The target is a STAS/SEC14 domain-containing protein from Rhodocyclales.

Target sequence: MKFPAHGSAHIHREGQFLIAEIGGPWNAELIHYYRELMAEQVPAVAAQGPWGLILEIRGAALCPPEAVEGIRRGVVEHASNWRRICTAYVIAPDVEGYGVTDRVWRGIYAGIMPFDIFEHMADAREWTQRHLDAPPPA

Starting binder sequence: MSKEELLRDMEKALKYIEELMKEYGDDPEFVRELREFYNRLKEKLEEAKEALDEDLEKLEKEFDELLYEFFRAVFRFRERRERRER

Here is the predicted structure of the unmutated complex.
């Protein structure tokens, strides 16, 4: 069994979707890199309208507890100032920590924007599209 | 935040700790630490089974605190192991 030494992150845009892929392990370096990638993408997508994030987590879904507040602050910033209206995570059953970290993720997004966790990208895409098609009341 | 949802989340956490004990079976000190978390969480699970609805919010908070403590232990262990391999 191998524990990956370094994480990875990628983001691409499909219309008003930002689709991110993060491969564990989660650490400060990975989280910082992810924030830089987001900062590169968010102004352009937000200029075109409301948007949704799909974040696929691969490998491991454990988040350092000390990182939770920083993640929440970023979510609040994107909701308040950068037109992100929903977020979907994709976590397959073979991801380490599957189901264990759901409470952490749901707590981060609670009261800020619609959020849900899916096992398959197709379901996350469909869910996200529904929110984009029927955005929340003004 | 139903009782059944809380119990299910606790069961998932117990199962994950078991998986870690198998994965890191070559590190007896970490396995011992994991067993302590397992026992504490199991005790909390049994408490939750007998709990009244008005106590569930308190039990959820206690579970979350234990879960964060457990996550810190896992990250601390992995950081130590990574340093030794580098």
């Amino acid at each position: 069994m191998k524990f990956p030494a370094h994480g990875s992150a990628h983001i691409h845009r499909e219309g008003q979707f930002l689709i991110a892929e993060i491969g564990g392990p989660w650490n400060a370096e990975l989280i910082h890199y992810y924030r830089e990638l987001m900062a590169e993408q968010v102004p352009a997508v937000a200029a075109q309208g409301p948007w949704g994030l799909i974040l696929e987590i691969r490998g491991a879904a454990l988040c350092p507890p000390e990182a939770v507040e920083g993640i929440r602050r970023g979510v609040v910033e994107h909701a308040s100032n950068w037109r992100r209206i929903c977020t979907a995570y994709v976590i397959a059953p073979d991801v380490e920590g599957y189901g264990v970290t759901d409470r952490v993720w749901r707590g981060i997004y609670a009261g800020i924007m619609p959020f849900d966790i899916f096992e398959h990208m197709a379901d996350a895409r469909e869910w996200t599209q529904r929110h984009l098609d029927a955005p929340p009341p003004a | 935040m139903s009782k059944e949802e809380l119990l299910r989340d606790m069961e998932k956490a117990l199962k994950y700790i078991e998986e870690l004990m198998k994965e890191y079976g070559d590190d007896p000190e970490f396995v011992r630490e994991l067993r302590e978390f397992y026992n504490r969480l199991k005790e909390k699970l049994e408490e939750a089974k007998e709990a009244l609805d008005e106590d569930l919010e308190k039990l959820e908070k206690e579970f979350d605190e234990l879960l964060y403590e457990f996550f810190r232990a896992v990250f601390r262990f992995r950081e130590r192991r990574e340093r030794r391999e580098r």

All structures and binding effects described here are computed predictions, not experimental measurements.

## Variant 1: position 71

The starting binder is the first template, the design against which variants are compared. Phe71Tyr alters a helix 3 residue that rests against the target's Leu62, Pro65, Val100 and Thr101. The prediction: probably a much worse binder. Tyrosine keeps only Leu62 and Val100, suggesting that its added hydroxyl is hard to accommodate in this largely nonpolar patch.

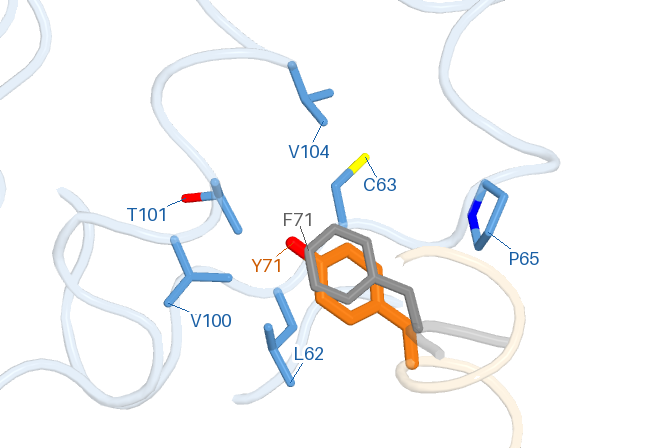
Phe71Tyr near Leu62, Pro65, Val100 and Thr101, with the old side chain gray, the new one orange and target residues blue. Each close-up shows one of several predicted models, with close polar atoms joined by dashes; some don't hold up in repeat predictions, and the text doesn't count them.

## Variant 2: positions 68, 71 and 75

Tyr68Leu+Phe71Tyr+Phe75His changes three helix 3 aromatics. Tyr68 touches the target's Pro65 and Val104, and Phe75 covers its Leu62, Cys63 and Pro64. Predicted binding: greatly reduced. Leu68 loses Val104, and His75 gives up Leu62 and Cys63. Tyr71 and His75 hydrogen-bond to the target backbone at Val100 and Trp26, respectively, but apparently cannot offset the lost nonpolar packing.

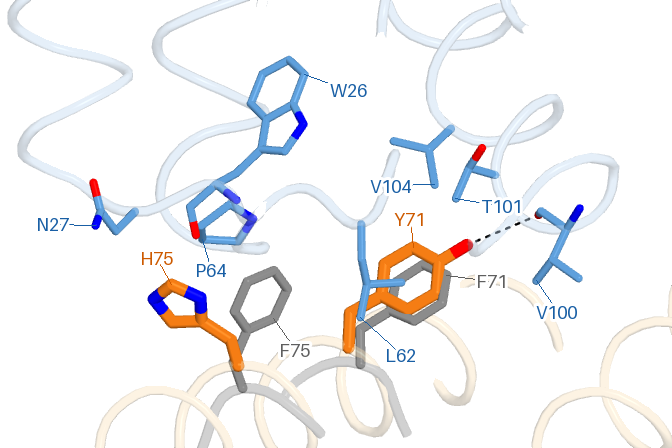
Phe71Tyr and Phe75His near target Trp26, Leu62, Pro64 and Val100.

## Variant 3: positions 16, 63 and 72

In Tyr16Phe+Phe63Arg+Arg72Phe, the original helix 1 tyrosine hydrogen-bonds to target Glu96, while Phe63 and Arg72 on helix 3 touch target Arg103 and Pro65, respectively. The variant is expected to bind far more loosely. Phe16 cannot form the hydrogen bond, and Arg63 brings a positive charge beside Arg103. Either could be costly.

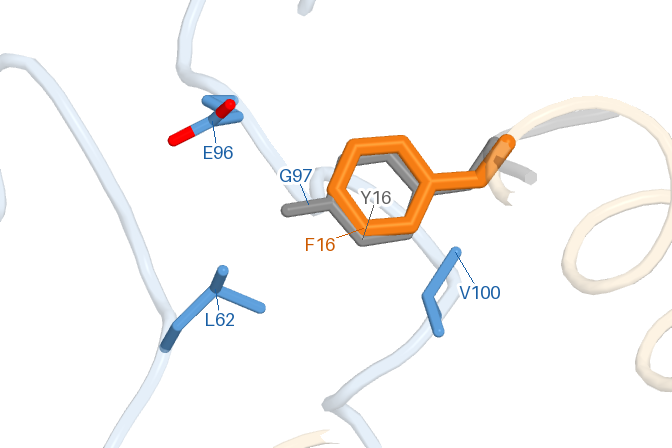
Tyr16Phe beside target Leu62, Glu96, Gly97 and Val100.

## Variant 4: position 20

Leu20Phe enlarges a helix 1 residue that only grazes target Glu96. The model's verdict: probably a worse binder. The ring adds no substantial contact, and the binder's Tyr16 loses its hydrogen bond to Glu96, perhaps disturbed by its bulkier neighbor.

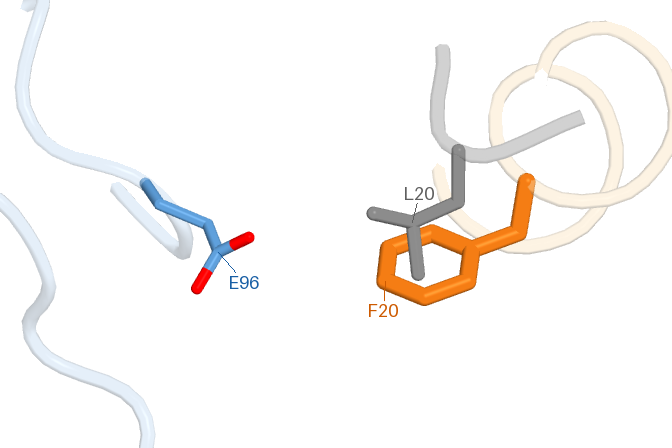
Leu20Phe near target Glu96.

## Variant 5: position 75

Phe75Tyr adds a hydroxyl to the ring covering the target's Leu62, Cys63 and Pro64. Computed binding: reduced. Tyrosine keeps those contacts, reaches Pro25 and Trp26, and hydrogen-bonds to the target backbone, while binder Asp9 stops packing against target Arg103. The contacts give no clear explanation, though burying a hydroxyl can cost more than its bonds repay.

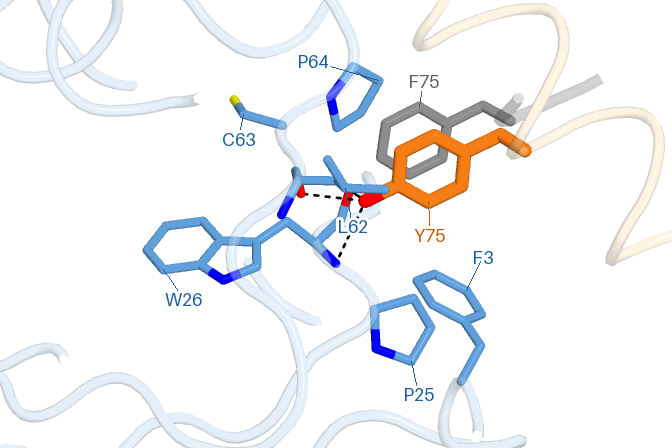
Phe75Tyr among target Pro25, Trp26, Leu62, Cys63 and Pro64.

## Variant 6: position 78

Arg78Asp reverses the charge of a helix 3 residue that touches target Phe3 and forms a salt bridge with target Glu96. Afterward, the binder is predicted to bind more loosely. Aspartate still touches Phe3, but the bridge disappears, a plausible cause of the decline.

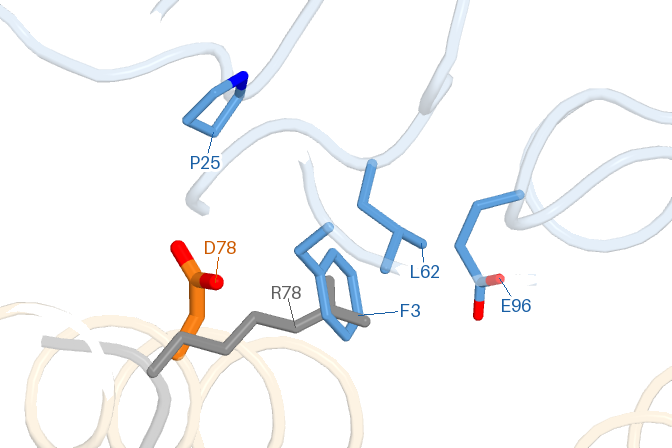
Arg78Asp near target Phe3 and Glu96.

## Variant 7: position 67

Leu67Pro replaces a helix 3 residue in faint contact with target Val100 and Arg103. The prediction: probably a far weaker binder. Proline meets target Val100 and Val104, but the binder shifts and its Tyr16 loses the bond to Glu96. Lacking a backbone amide hydrogen, proline may distort the helix.

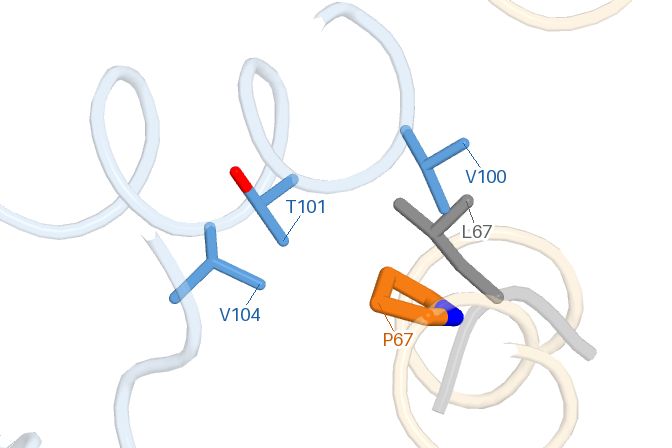
Leu67Pro near target Val100, Thr101 and Val104, with the old binder superimposed on the new pose.

## Variant 8: position 71

Phe71Leu removes the ring lying against the target's Leu62, Pro65, Val100 and Thr101. Modelled binding: improved. Leucine retains only Pro65, but the binder's Glu60 gains a salt bridge to target Arg103, and its Leu67 now leans on that arginine. A smaller nonpolar side chain may let the helix settle more comfortably. This variant becomes the template.

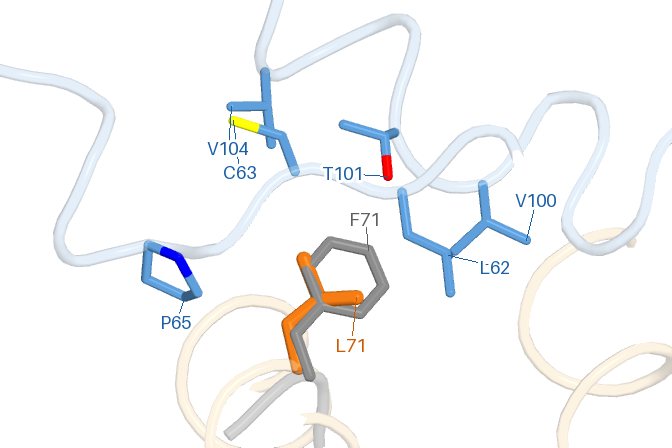
Phe71Leu near target Leu62, Pro65, Val100 and Thr101.

## Variant 9: positions 63, 75 and 78

Phe63Met+Phe75Met+Arg78His replaces the rings on target Arg103 and the Leu62 loop, plus an arginine that now touches target Phe3 and Pro25. The variant is expected to bind less tightly. Met63 keeps Arg103 and His78 hydrogen-bonds to Glu96, but Met75 trades Cys63 for Pro25, and binder Glu60 loses its bridge. Flexible methionines may substitute poorly for rigid rings.

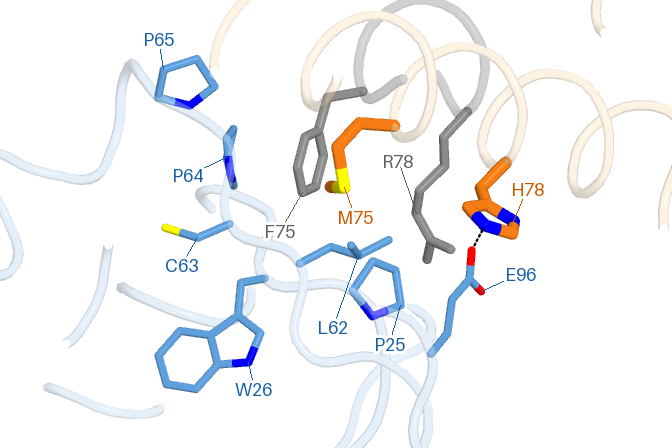
Phe75Met and Arg78His near target Pro25, Leu62, Pro64 and Glu96.

## Variant 10: positions 9, 19 and 75

Asp9Ser+Glu19Trp+Phe75Ile changes helix 1's salt-bridge partner for target Arg103, a glutamate with no lasting target contact, and the ring on the Leu62 loop. The computed result: probably a worse binder. Trp19 reaches target Glu96, but Ser9 loses the bridge and Ile75 holds only Pro64. These losses seem to outweigh the gain.

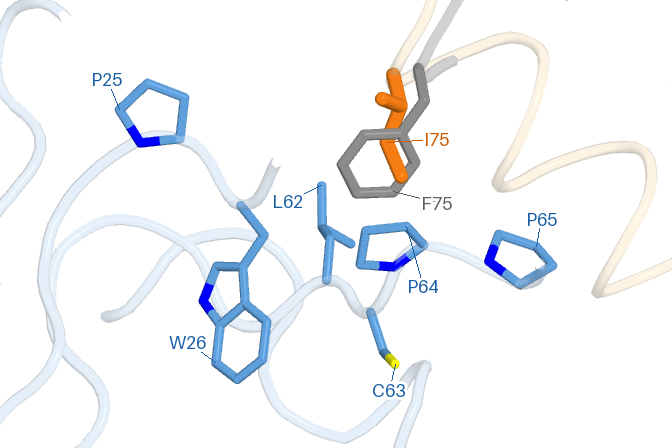
Phe75Ile near target Leu62, Cys63 and Pro64.

## Variant 11: position 13

Ala13Val enlarges a helix 1 residue that brushes target Val100. Predicted binding: essentially unchanged. Valine packs against Val100, and binder Tyr68 reaches target Val68, while binder Glu60 loses its bridge to Arg103. The effects may cancel, and the template stays.

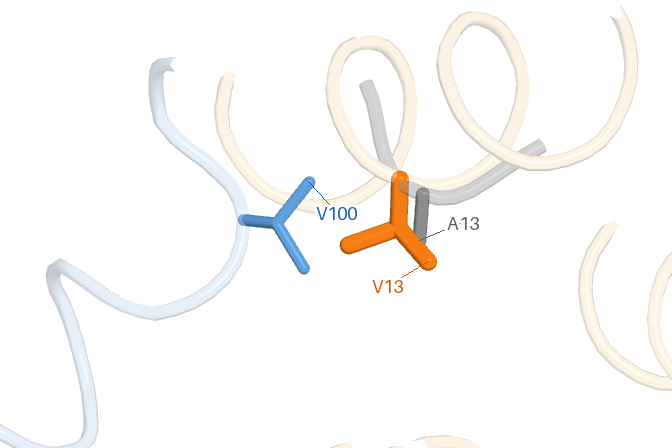
Ala13Val beside target Val100.

## Variant 12: positions 20, 64 and 71

In Leu20Phe+Asp64Glu+Leu71Ala, the original residues respectively graze Glu96, form a salt bridge with Arg103 and touch Pro65 on the target. The binder is now predicted to bind far more loosely. Ala71 still reaches Pro65 and adds Leu62, but the longer Glu64 misses the bridge. As with Leu20Phe alone, binder Tyr16 loses its hydrogen bond, so the damage need not come from alanine.

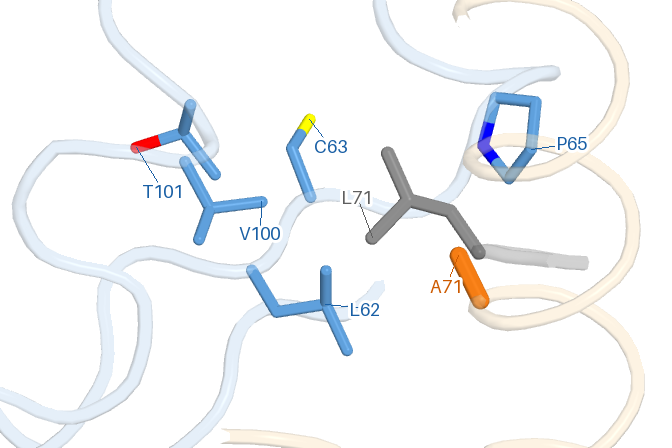
Leu71Ala near target Leu62 and Pro65.

## Variant 13: position 23

Glu23Arg reverses a helix 1 charge that has no persistent target contact in this template. The model's verdict: probably a neutral change. Arginine forms a salt bridge with target Glu96, but pairing charges may gain little where water competes for them. The template is retained.

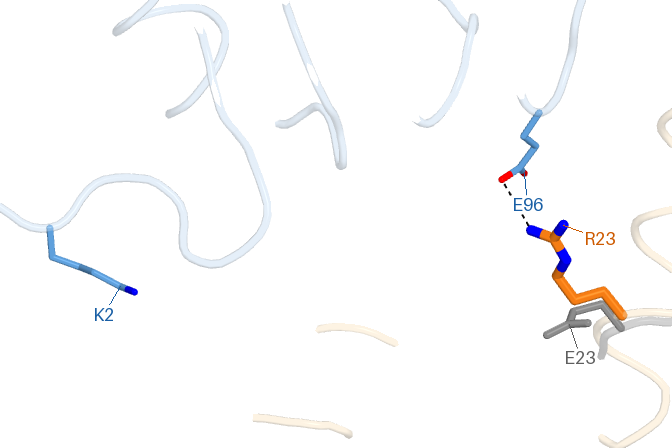
Glu23Arg near target Lys2 and Glu96.

## Variant 14: positions 20, 23 and 78

Leu20Phe+Glu23Asp+Arg78Tyr changes the leucine near target Glu96, the unengaged glutamate and the arginine on target Phe3 and Pro25. Expected binding: sharply reduced. Asp23 pairs with target Lys2, and Tyr78 hydrogen-bonds to Glu96. However, binder Tyr16 loses its own bond to Glu96, as in every variant containing Phe20, and the new interactions apparently do not compensate.

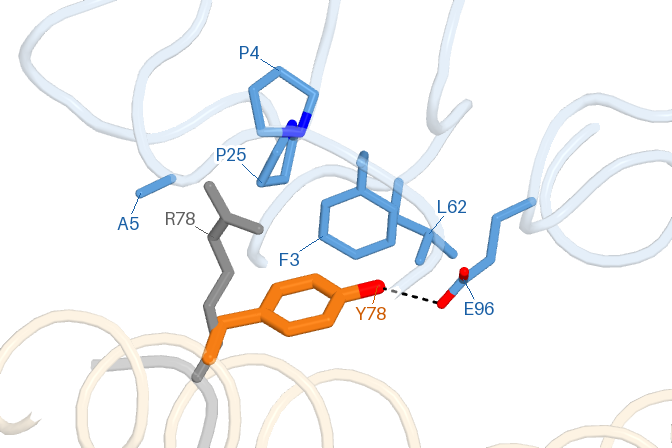
Arg78Tyr near target Phe3, Pro25, Leu62 and Glu96.

## Variant 15: positions 19, 72 and 75

Glu19Lys+Arg72Gln+Phe75His replaces a noncontacting glutamate, an arginine that touches target Pro65 and pairs with Glu66, and the ring on the Leu62 loop. The variant is predicted to bind much more weakly. Neither Lys19 nor Gln72 holds a contact, His75 merely brushes Leu62, and binder Leu71 leaves Pro65. Helix 3 seems to lose much of its grip.

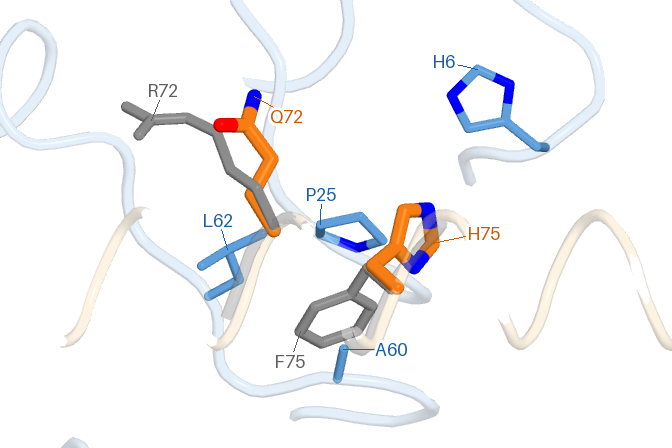
Phe75His and Arg72Gln with target Pro25, Ala60 and Leu62, the old binder superimposed on the new pose.

## Variant 16: positions 12, 13 and 23

Lys12Ile+Ala13Val+Glu23Arg lies entirely in helix 1, where Lys12 touches target Gly99, Ala13 brushes target Val100 and Glu23 is unengaged. The prediction: probably a better binder. Ile12 covers both Gly99 and Val100, Val13 makes only slight contact, and Arg23 pairs with Glu96. The last two replacements were neutral individually, which points to isoleucine's nonpolar packing, although a joint effect remains possible. All three enter the template.

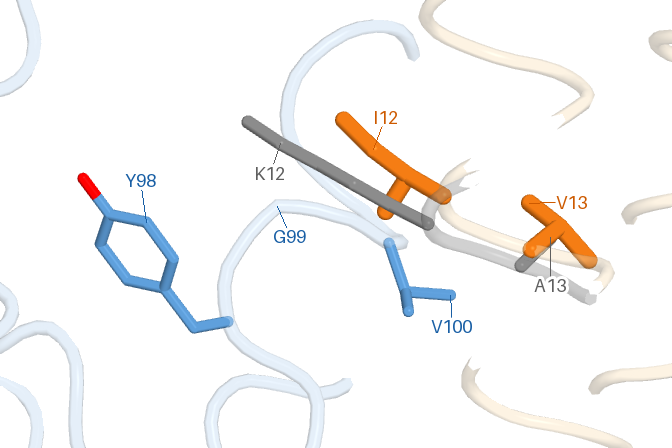
Lys12Ile and Ala13Val near target Tyr98, Gly99 and Val100.

## Variant 17: position 75

Phe75His, now on its own, replaces the ring spanning the target's Leu62, Cys63 and Pro64. Modelled binding: reduced. Histidine keeps Pro64 and reaches Asn27 but abandons Leu62 and Cys63. A smaller, more polar ring probably suits this nonpolar stretch less well.

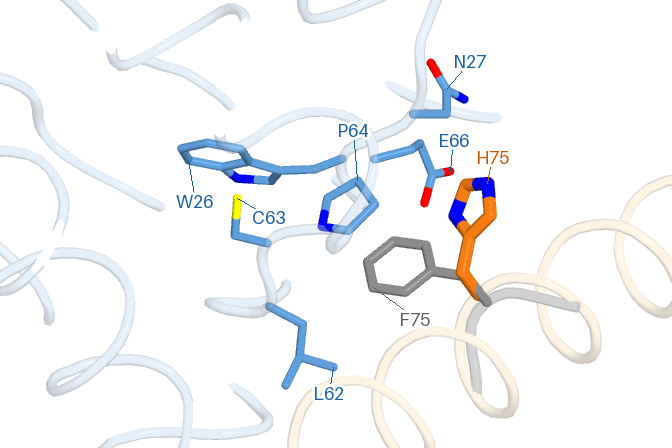
Phe75His near target Asn27, Leu62, Cys63 and Pro64.

## What the predictions favor

The best design is variant 16, carrying Lys12Ile+Ala13Val+Glu23Arg+Phe71Leu. It is predicted to bind far better than the starting binder, with a confidently modelled interface.

Final binder sequence: MSKEELLRDMEIVLKYIEELMKRYGDDPEFVRELREFYNRLKEKLEEAKEALDEDLEKLEKEFDELLYEFLRAVFRFRERRERRER

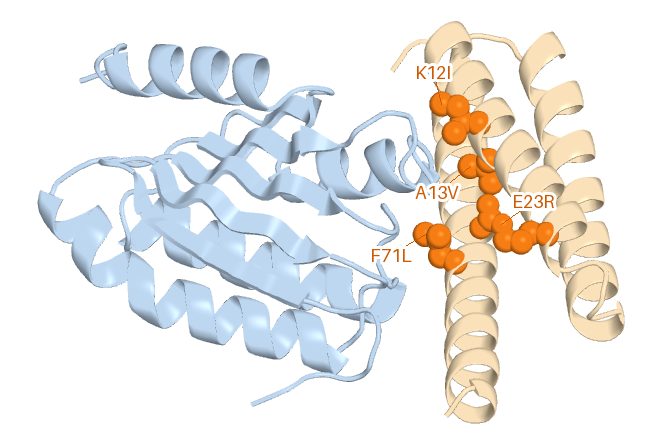
The final complex, with the target pale blue, the binder pale orange and side chains that differ from the start as orange spheres.

Against the target's stretch from Leu62 to Pro65, the predictions favor nonpolar side chains on helix 3: phenylalanine at 75 and leucine at 71, flanked by Tyr68 and Arg72. On helix 1, they favor Ile12 over target Gly99 and Val100, at least alongside Val13 and Arg23.

Two charged target residues organize the rest. Arg103 pairs with the binder's Asp9 and Asp64 and lies against its Phe63 and Leu67. Glu96 accepts a hydrogen bond from the binder's Tyr16 and pairs with its Arg23 and Arg78. Several of these positions were changed only in combination, so their individual importance is uncertain.

The predictions argue against tyrosine at 71, tyrosine or histidine at 75, phenylalanine at 20, aspartate at 78 and proline at 67. Extra contacts and hydrogen bonds are not enough by themselves: this target appears to prefer well-fitted nonpolar side chains that leave the existing polar pairings intact.